# Side-chain swaps in a nanobody designed against S-adenosylmethionine tRNA ribosyltransferase

The target is an S-adenosylmethionine tRNA ribosyltransferase from Alphaproteobacteria, or possibly one domain of it.

Target sequence: MSPGRADIRAALLALAARRGPGKTFCPSEVARGLAADWRALMPEIRAEAARLQAEGHLQGFQRGRPVDPATARGPIRLGLPRG

The binder is a 126-residue nanobody, starting as: QVQLVESGGGLVQPGGSLRLSCAASGFTFSAEDVKGIGWFRQAPGQGLEAVAAIHWYFGLTYYADSVKGRFTISRDNSKNTLYLQMNSLRAEDTAVYYCAASGDFRLYSERRVLYWGQGTLVTVSS

Folding the sequences together gives this model.
Amino acid sequence: MSPGRADIRAALLALAARRGPGKTFCPSEVARGLAADWRALMPEIRAEAARLQAEGHLQGFQRGRPVDPATARGPIRLGLPRG
Amino acid sequence: QVQLVESGGGLVQPGGSLRLSCAASGFTFSAEDVKGIGWFRQAPGQGLEAVAAIHWYFGLTYYADSVKGRFTISRDNSKNTLYLQMNSLRAEDTAVYYCAASGDFRLYSERRVLYWGQGTLVTVSS
């Protein structure tokens, strides 16, 4: 069975909590932990990251600036919300 | 290579408790194909049933409905050992319990298991 939305959500939150405030991680770290064909999972991971950001549980960053994980082009980082 | 060695099986009364252990050795970078580790069981004359699993990296846990609230899976970071705490045991829990390391972190299919232990017998007898 492939990873579902609940698996992705739980993994994103677990990694954000492990890194702690002020630290970031690459979304691909979540994908690689959940699936062998991890690249195929990346769109779903970014979509769930965006939902978590709207809920105030996660935040996307690109070159140190806040971004929308669902729409930003190119590599992003994720982490706990600042402030 | 990964080796999985179970212990802690035995005879216990209904309502009792038992703690199974699974000592893992040979766990290396090649074991990054392992996504989950956990327990299957096989009662006499029955097929294999996934009991409980823990995600190797994220530590997320999964349980069969038949054991939720009674069994707890955990891992000791320092000993490379997996545990299954079994409480409120019932006759229906009688089975050989197998430790398994799998490419499927939920252990939905035994066909995804990469490494098996040899099993430990649990007998719940009134």
């Amino acid at each position: 069975m492939s990873p579902g939305r609940a698996d992705i959500r739980a993994a994103l939150l677990a990694l954000a909590a492990r890194r702690g405030p002020g630290k970031t991680f690459c979304p691909s770290e979540v994908a690689r932990g959940l699936a062998a064909d991890w690249r195929a999972l990346m769109p779903e991971i970014r979509a769930e990251a965006a939902r978590l950001q709207a809920e105030g549980h996660l935040q996307g960053f690109q070159r140190g600036r806040p971004v929308d994980p669902a729409t930003a082009r190119g590599p992003i980082r994720l982490g706990l919300p600042r402030g | 290579q990964v080796q999985l060695v179970e212990s802690g099986g035995g005879l216990v009364q209904p309502g009792g408790s038992l703690r199974l252990s699974c000592a893992a050795s040979g766990f290396t970078f090649s074991a990054e194909d392992v996504k989950g580790i956990g327990w299957f069981r096989q009662a006499p004359g029955q097929g294999l049933e996934a009991v409980a699993a823990i995600h190797w990296y994220f530590g997320l846990t999964y349980y069969a409905d038949s054991v939720k609230g009674r069994f707890t899976i955990s891992r000791d970071n320092s000993k490379n050992t997996l545990y299954l705490q079994m409480n409120s045991l019932r006759a229906e829990d009688t089975a050989v319990y197998y430790c398994a390391a799998s490419g499927d972190f939920r252990l939905y299919s035994e066909r995804r298991v990469l490494y098996w232990g040899q099993g430990t017998l649990v007998t719940v007898s009134s």

The target site comprises helical residues from D7 to R19 and from E29 to L34, together with loop residues M1 to P3, A35 and A36. Numbering is sequential along each chain and follows no antibody scheme. All structures, and every gain, loss or tie described here, are computed estimates rather than measurements. Each mutant is made from the best design so far and compared with it.

1. F58I replaces a CDR2 phenylalanine that rests against target A11, V30, G33 and L34. With this swap, predicted binding weakens. No reliable bound arrangement emerges; the shorter, branched isoleucine probably covers this nonpolar patch less well than a flat ring.

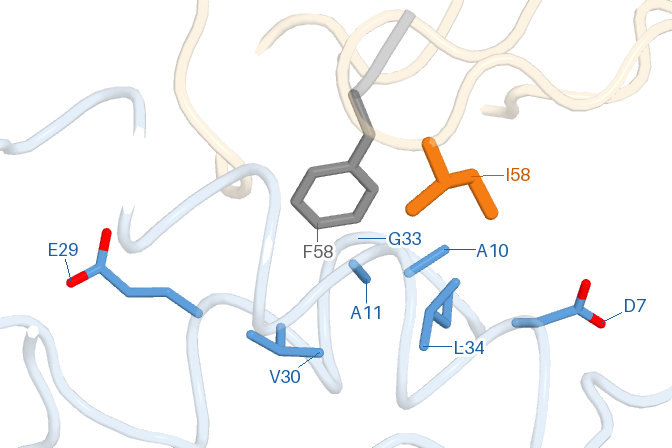
F58I near target A11, V30, G33 and L34, with the old side chain gray, the new one orange and target residues blue. Dashes in these pictures mark polar contacts in a single prediction; a bond that most other predictions lack is treated as absent in the text.

2. F58N puts a small amide at the same nonpolar patch. With asparagine in place, the binder is predicted to underperform the best design so far. Its placement is uncertain, plausibly because burying a polar group there is costly.

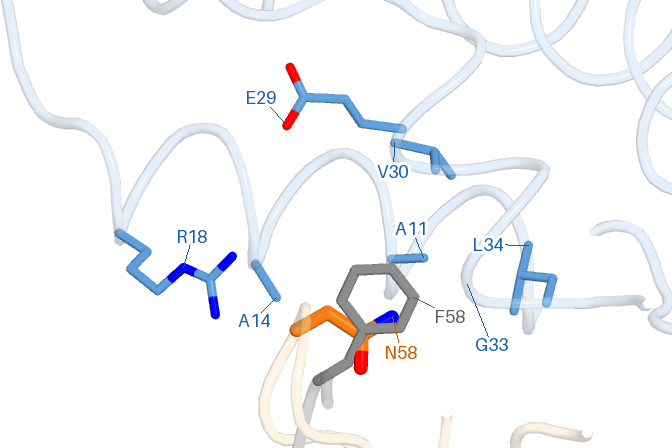
F58N with target A11, V30, G33 and L34.

3. R106P removes a CDR3 arginine that forms a salt bridge with target D7. As for this mutant, it ends up binding worse in the prediction. Its contacts cannot be assigned, but both the lost charge and proline's constraint on the backbone could contribute.

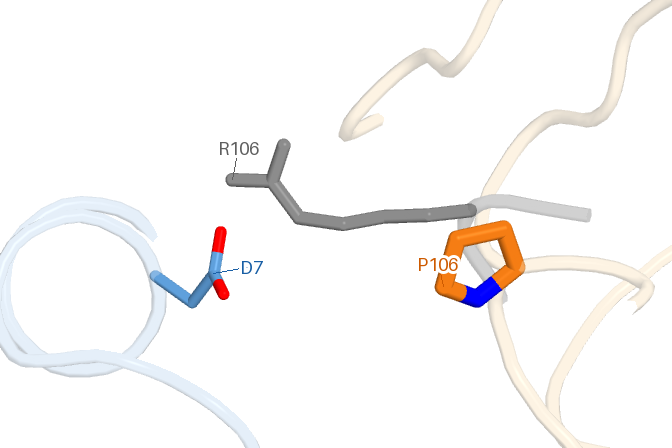
R106P with target D7.

4. D104L changes a CDR3 aspartate that has no steady target contact. Here, the swap lowers predicted affinity. The mutant lacks a dependable pose, and contacts do not explain the loss.

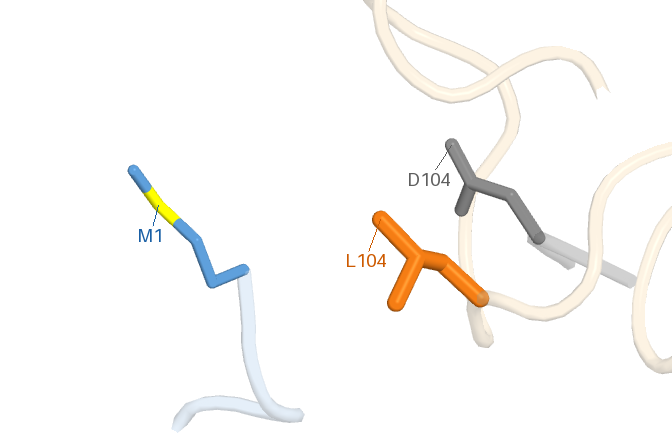
D104L with target M1.

5. K35R exchanges a CDR1 lysine that hydrogen-bonds to the backbone of target R32. As a result, predicted affinity is gained, and the swap is carried forward. Arginine bonds to the backbone of target R32, G33 and A35 and lies along G33 to A36. Its broad guanidinium group likely suits the carbonyls exposed where this helix ends.

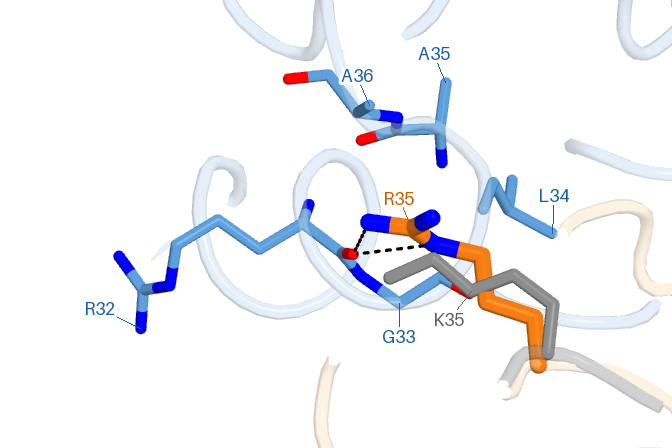
K35R with target R32 to A36.

6. F105E replaces the CDR3 ring that contacts target P3, D7 and L34. Once glutamate is introduced, the modelled interaction weakens greatly. No trustworthy pose remains; the swap probably sacrifices nonpolar packing while bringing a like charge near target D7.

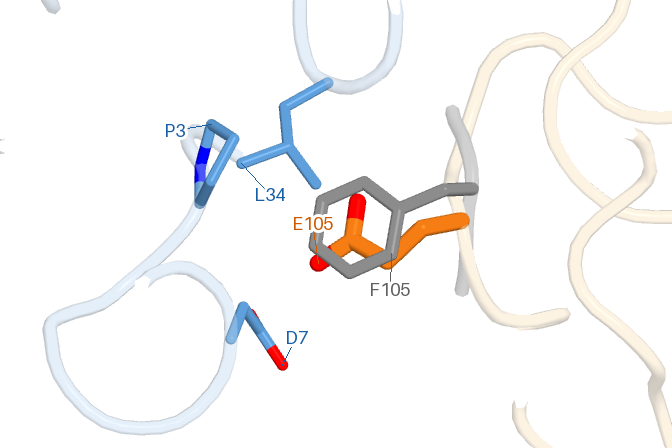
F105E with target P3, D7 and L34.

7. R35Q alters the binder arginine that bonds to the backbone of target R32, G33 and A35. With glutamine, predicted binding falls sharply. The complex is poorly defined, and a shorter, neutral amide presumably cannot reproduce arginine's hydrogen bonds.

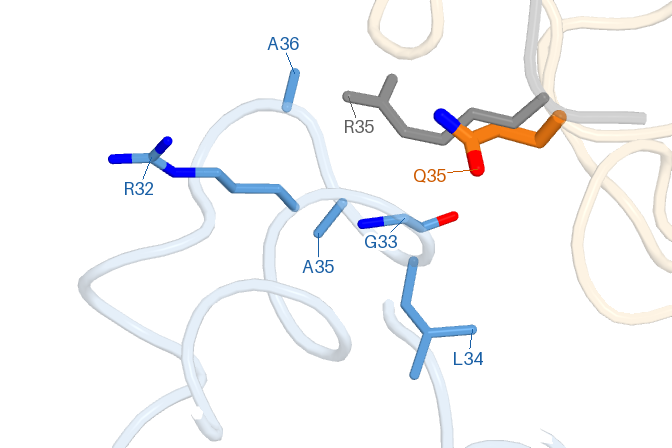
R35Q with target R32 to A36.

8. D33S changes a CDR1 aspartate with no lasting target contact. With serine in place, the binder is predicted to outperform the best design so far, and D33S joins K35R. Serine makes no steady contact either, but binder L60 now also touches target A11. The benefit may be indirect, through loop shape or charge.

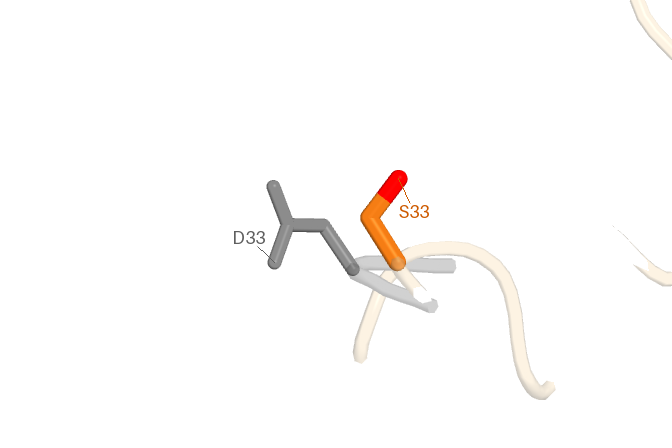
D33S, with no target residue close enough to be drawn.

9. Y57H replaces a CDR2 tyrosine that leans on target L15 and bonds through its own backbone to target R18. This mutant ends up with poorer predicted binding. Histidine only grazes R18, although binder R35 gains contact with target A36. The smaller ring may lack the necessary reach.

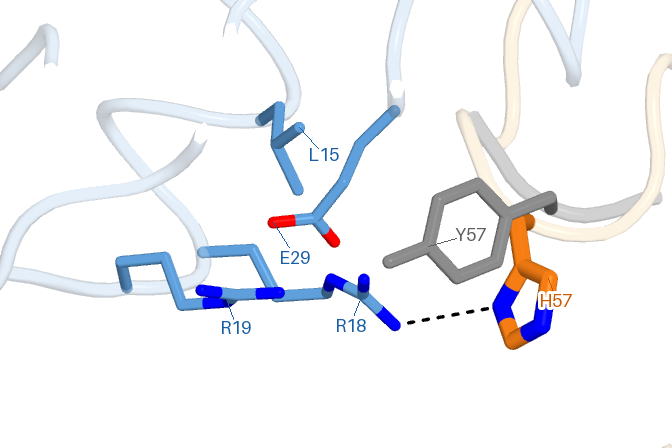
Y57H with target L15, R18, R19 and E29.

10. R112S shortens a CDR3 residue that does not consistently touch the target. Its effect is to lower computed affinity. Serine likewise makes no steady contact, so the interface offers no explanation.

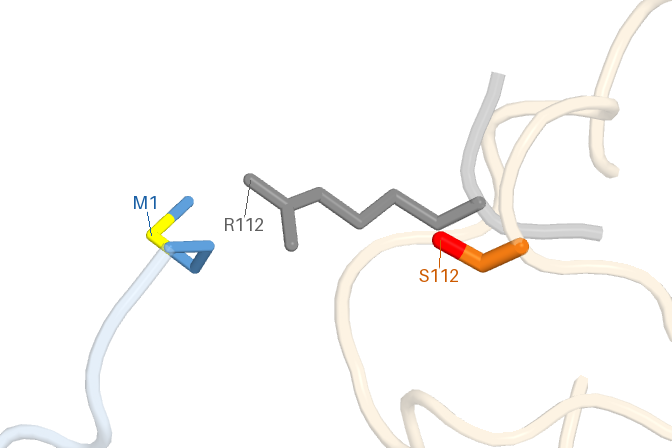
R112S with target M1.

11. F58E replaces the binder phenylalanine, which now contacts target A11, L15, V30, G33 and L34 and bonds through its backbone to R18. As a result, much predicted affinity is lost. The mutant cannot be placed confidently, consistent with the cost of burying a charge among nonpolar residues.

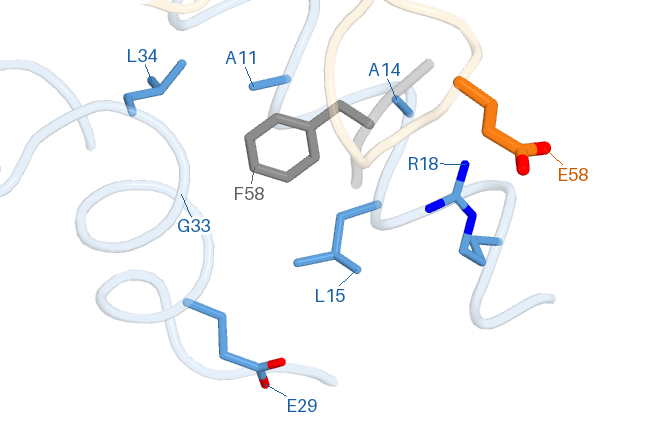
F58E laid onto the earlier design's pose, with target A11, L15, R18, G33 and L34.

12. L60Y enlarges a CDR2 leucine that sits against target A10 and A11. Once tyrosine is introduced, the predicted interaction weakens substantially. No convincing complex forms, perhaps because the larger ring cannot fit so close to the helix.

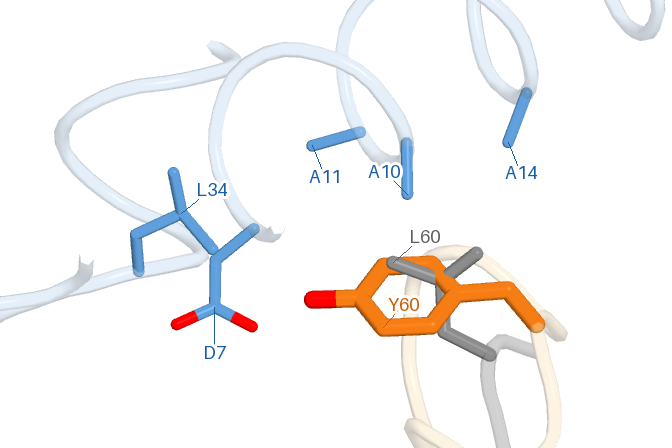
L60Y with target D7, A10, A11 and A14.

13. H55N changes a CDR2 histidine that touches target G33 and hydrogen-bonds to its backbone. With asparagine, predicted binding improves, and the swap is kept. The hydrogen bond survives without the packing, while binder R35 gains contact with target A36 and binder Y57 with target E29. A smaller donor may let its neighbors settle closer.

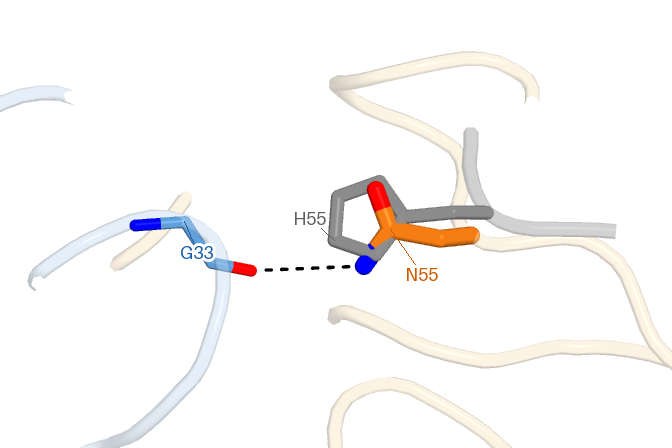
H55N with target G33.

14. F105W enlarges the binder ring lying against target P3, D7 and L34. With tryptophan in place, predicted binding falls far below that of the best design so far. The residue keeps D7 and L34, adding a backbone hydrogen bond with the latter, but loses P3. Binder R106 gains a salt bridge to target D7, and binder Y108 reaches target S2 and P3. These gains leave the large loss hard to explain, though the bulkier ring may fit poorly.

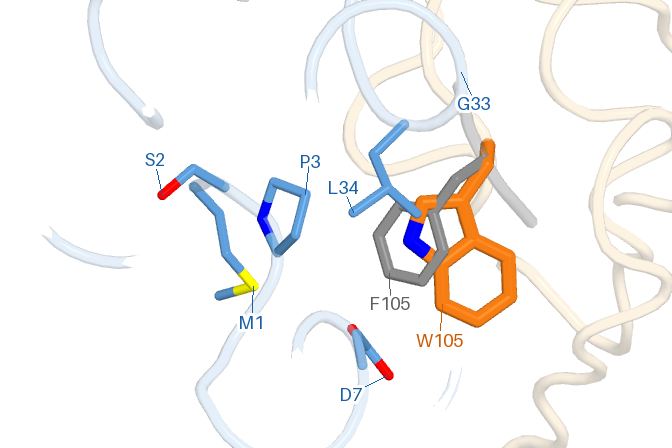
F105W with target S2, P3, D7 and L34.

15. R35W replaces the binder arginine, now bonded to the backbone of target R32 and lying along G33 to A36. As for this swap, the binder is expected to bind far worse. Tryptophan makes no steady contact, suggesting it cannot follow the helix end. New contacts from binder V34 to target L34 and A35, and from the binder's F58 backbone to target R18, do not compensate.

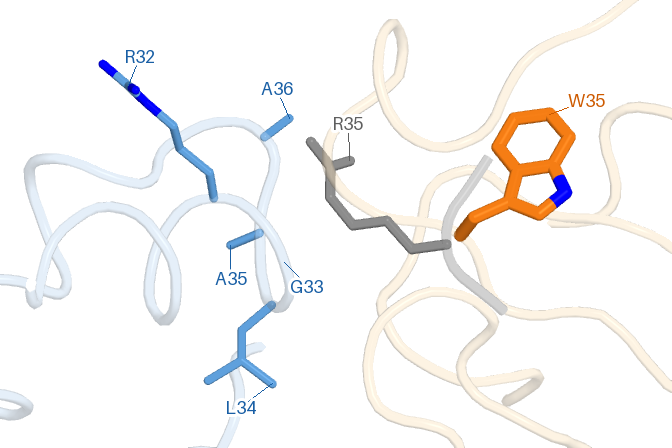
R35W with target R32 to A36.

16. F58S removes the binder ring spanning target A11, L15, V30, G33 and L34. Here, the swap greatly lowers predicted affinity. Serine reaches only A11, binder Y57 trades target E29 for R32, and binder L60 trades target A11 for A14. Leaving the patch unfilled appears to disturb the rest of CDR2.

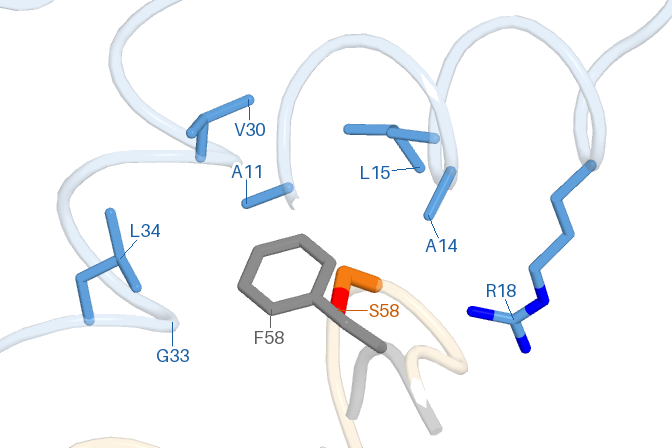
F58S with target A11, L15, V30, G33 and L34.

17. Y108F removes the hydroxyl from a CDR3 tyrosine touching target M1. As a result, predicted affinity is essentially neither gained nor lost, and the swap is not carried forward. Phenylalanine still touches M1, suggesting that the hydroxyl matters little. Binder L60 gains target A14, while binder Y57 loses its packing against target E29.

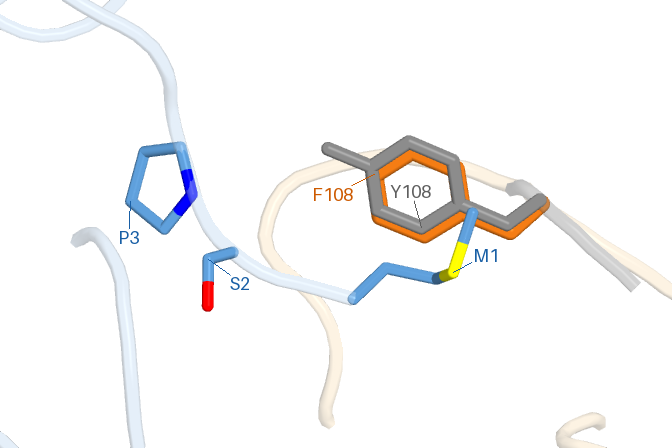
Y108F with target M1, S2 and P3.

18. R35L puts a nonpolar side chain where the binder arginine engages target R32 to A36. Once leucine is introduced, the computed interaction weakens markedly. Leucine touches only target A35, and its inability to hydrogen-bond to the helix end probably contributes.

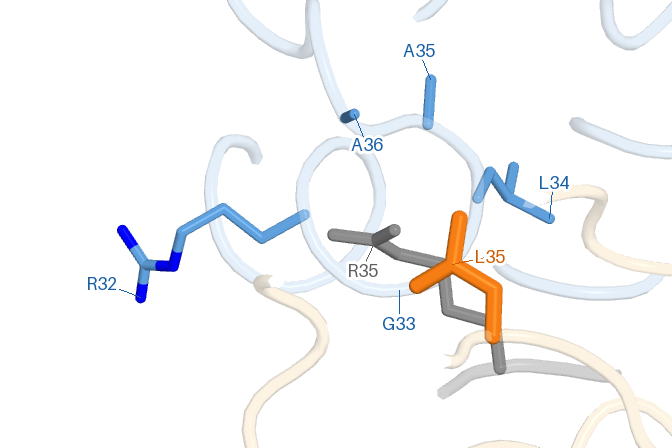
R35L with target R32 to A36.

19. F58M substitutes a flexible chain for the binder ring covering target A11, L15, V30, G33 and L34. With methionine, predicted binding weakens. It retains A11, L15 and V30 but misses G33 and L34, suggesting that the patch needs breadth as well as hydrophobicity.

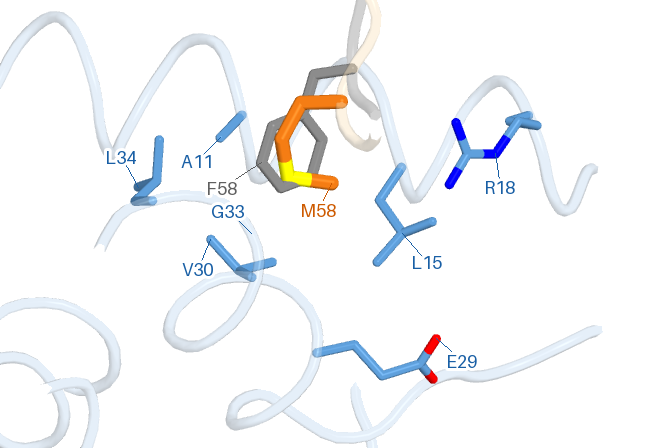
F58M with target A11, L15, V30, G33 and L34.

The best design overall is mutant 13, which carries D33S, K35R and H55N. It is predicted to bind far better than the starting nanobody, with moderate confidence in the modelled interface.

Final sequence: QVQLVESGGGLVQPGGSLRLSCAASGFTFSAESVRGIGWFRQAPGQGLEAVAAINWYFGLTYYADSVKGRFTISRDNSKNTLYLQMNSLRAEDTAVYYCAASGDFRLYSERRVLYWGQGTLVTVSS

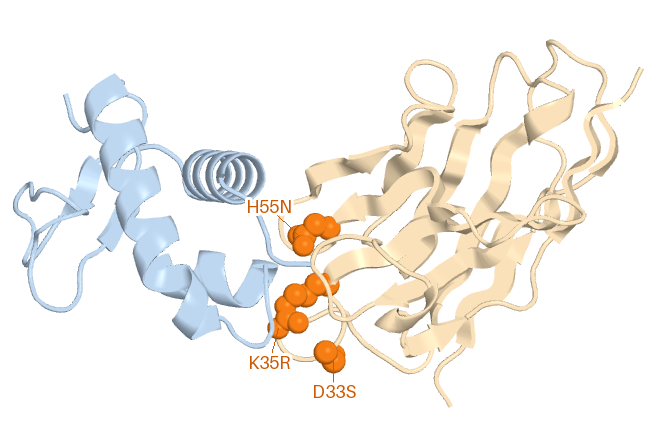
The final complex, with the target pale blue, the binder pale orange and the side chains from D33S, K35R and H55N as orange spheres.

Against this target, the predictions favor a binder that covers the nonpolar patch between the helices and donates hydrogen bonds to the backbone around target R32 and G33. At the patch, binder position 58 favors phenylalanine over every aliphatic, polar or charged replacement tried. At the helix end, binder position 35 favors arginine, and position 55 the compact donor asparagine. Supporting contacts favor binder Y57 near target R18 and E29, binder L60 against target A10 and A11, and binder F105 against target P3, D7 and L34. Either tyrosine or phenylalanine serves at binder position 108.

The predictions argue against larger side chains at binder positions 60 and 105, acidic ones at 58 and 105, neutral ones at 35, and proline at 106. Binder residues without steady contacts also matter: serine is favored over aspartate at 33, whereas D104 and R112 are preferred to the replacements tried.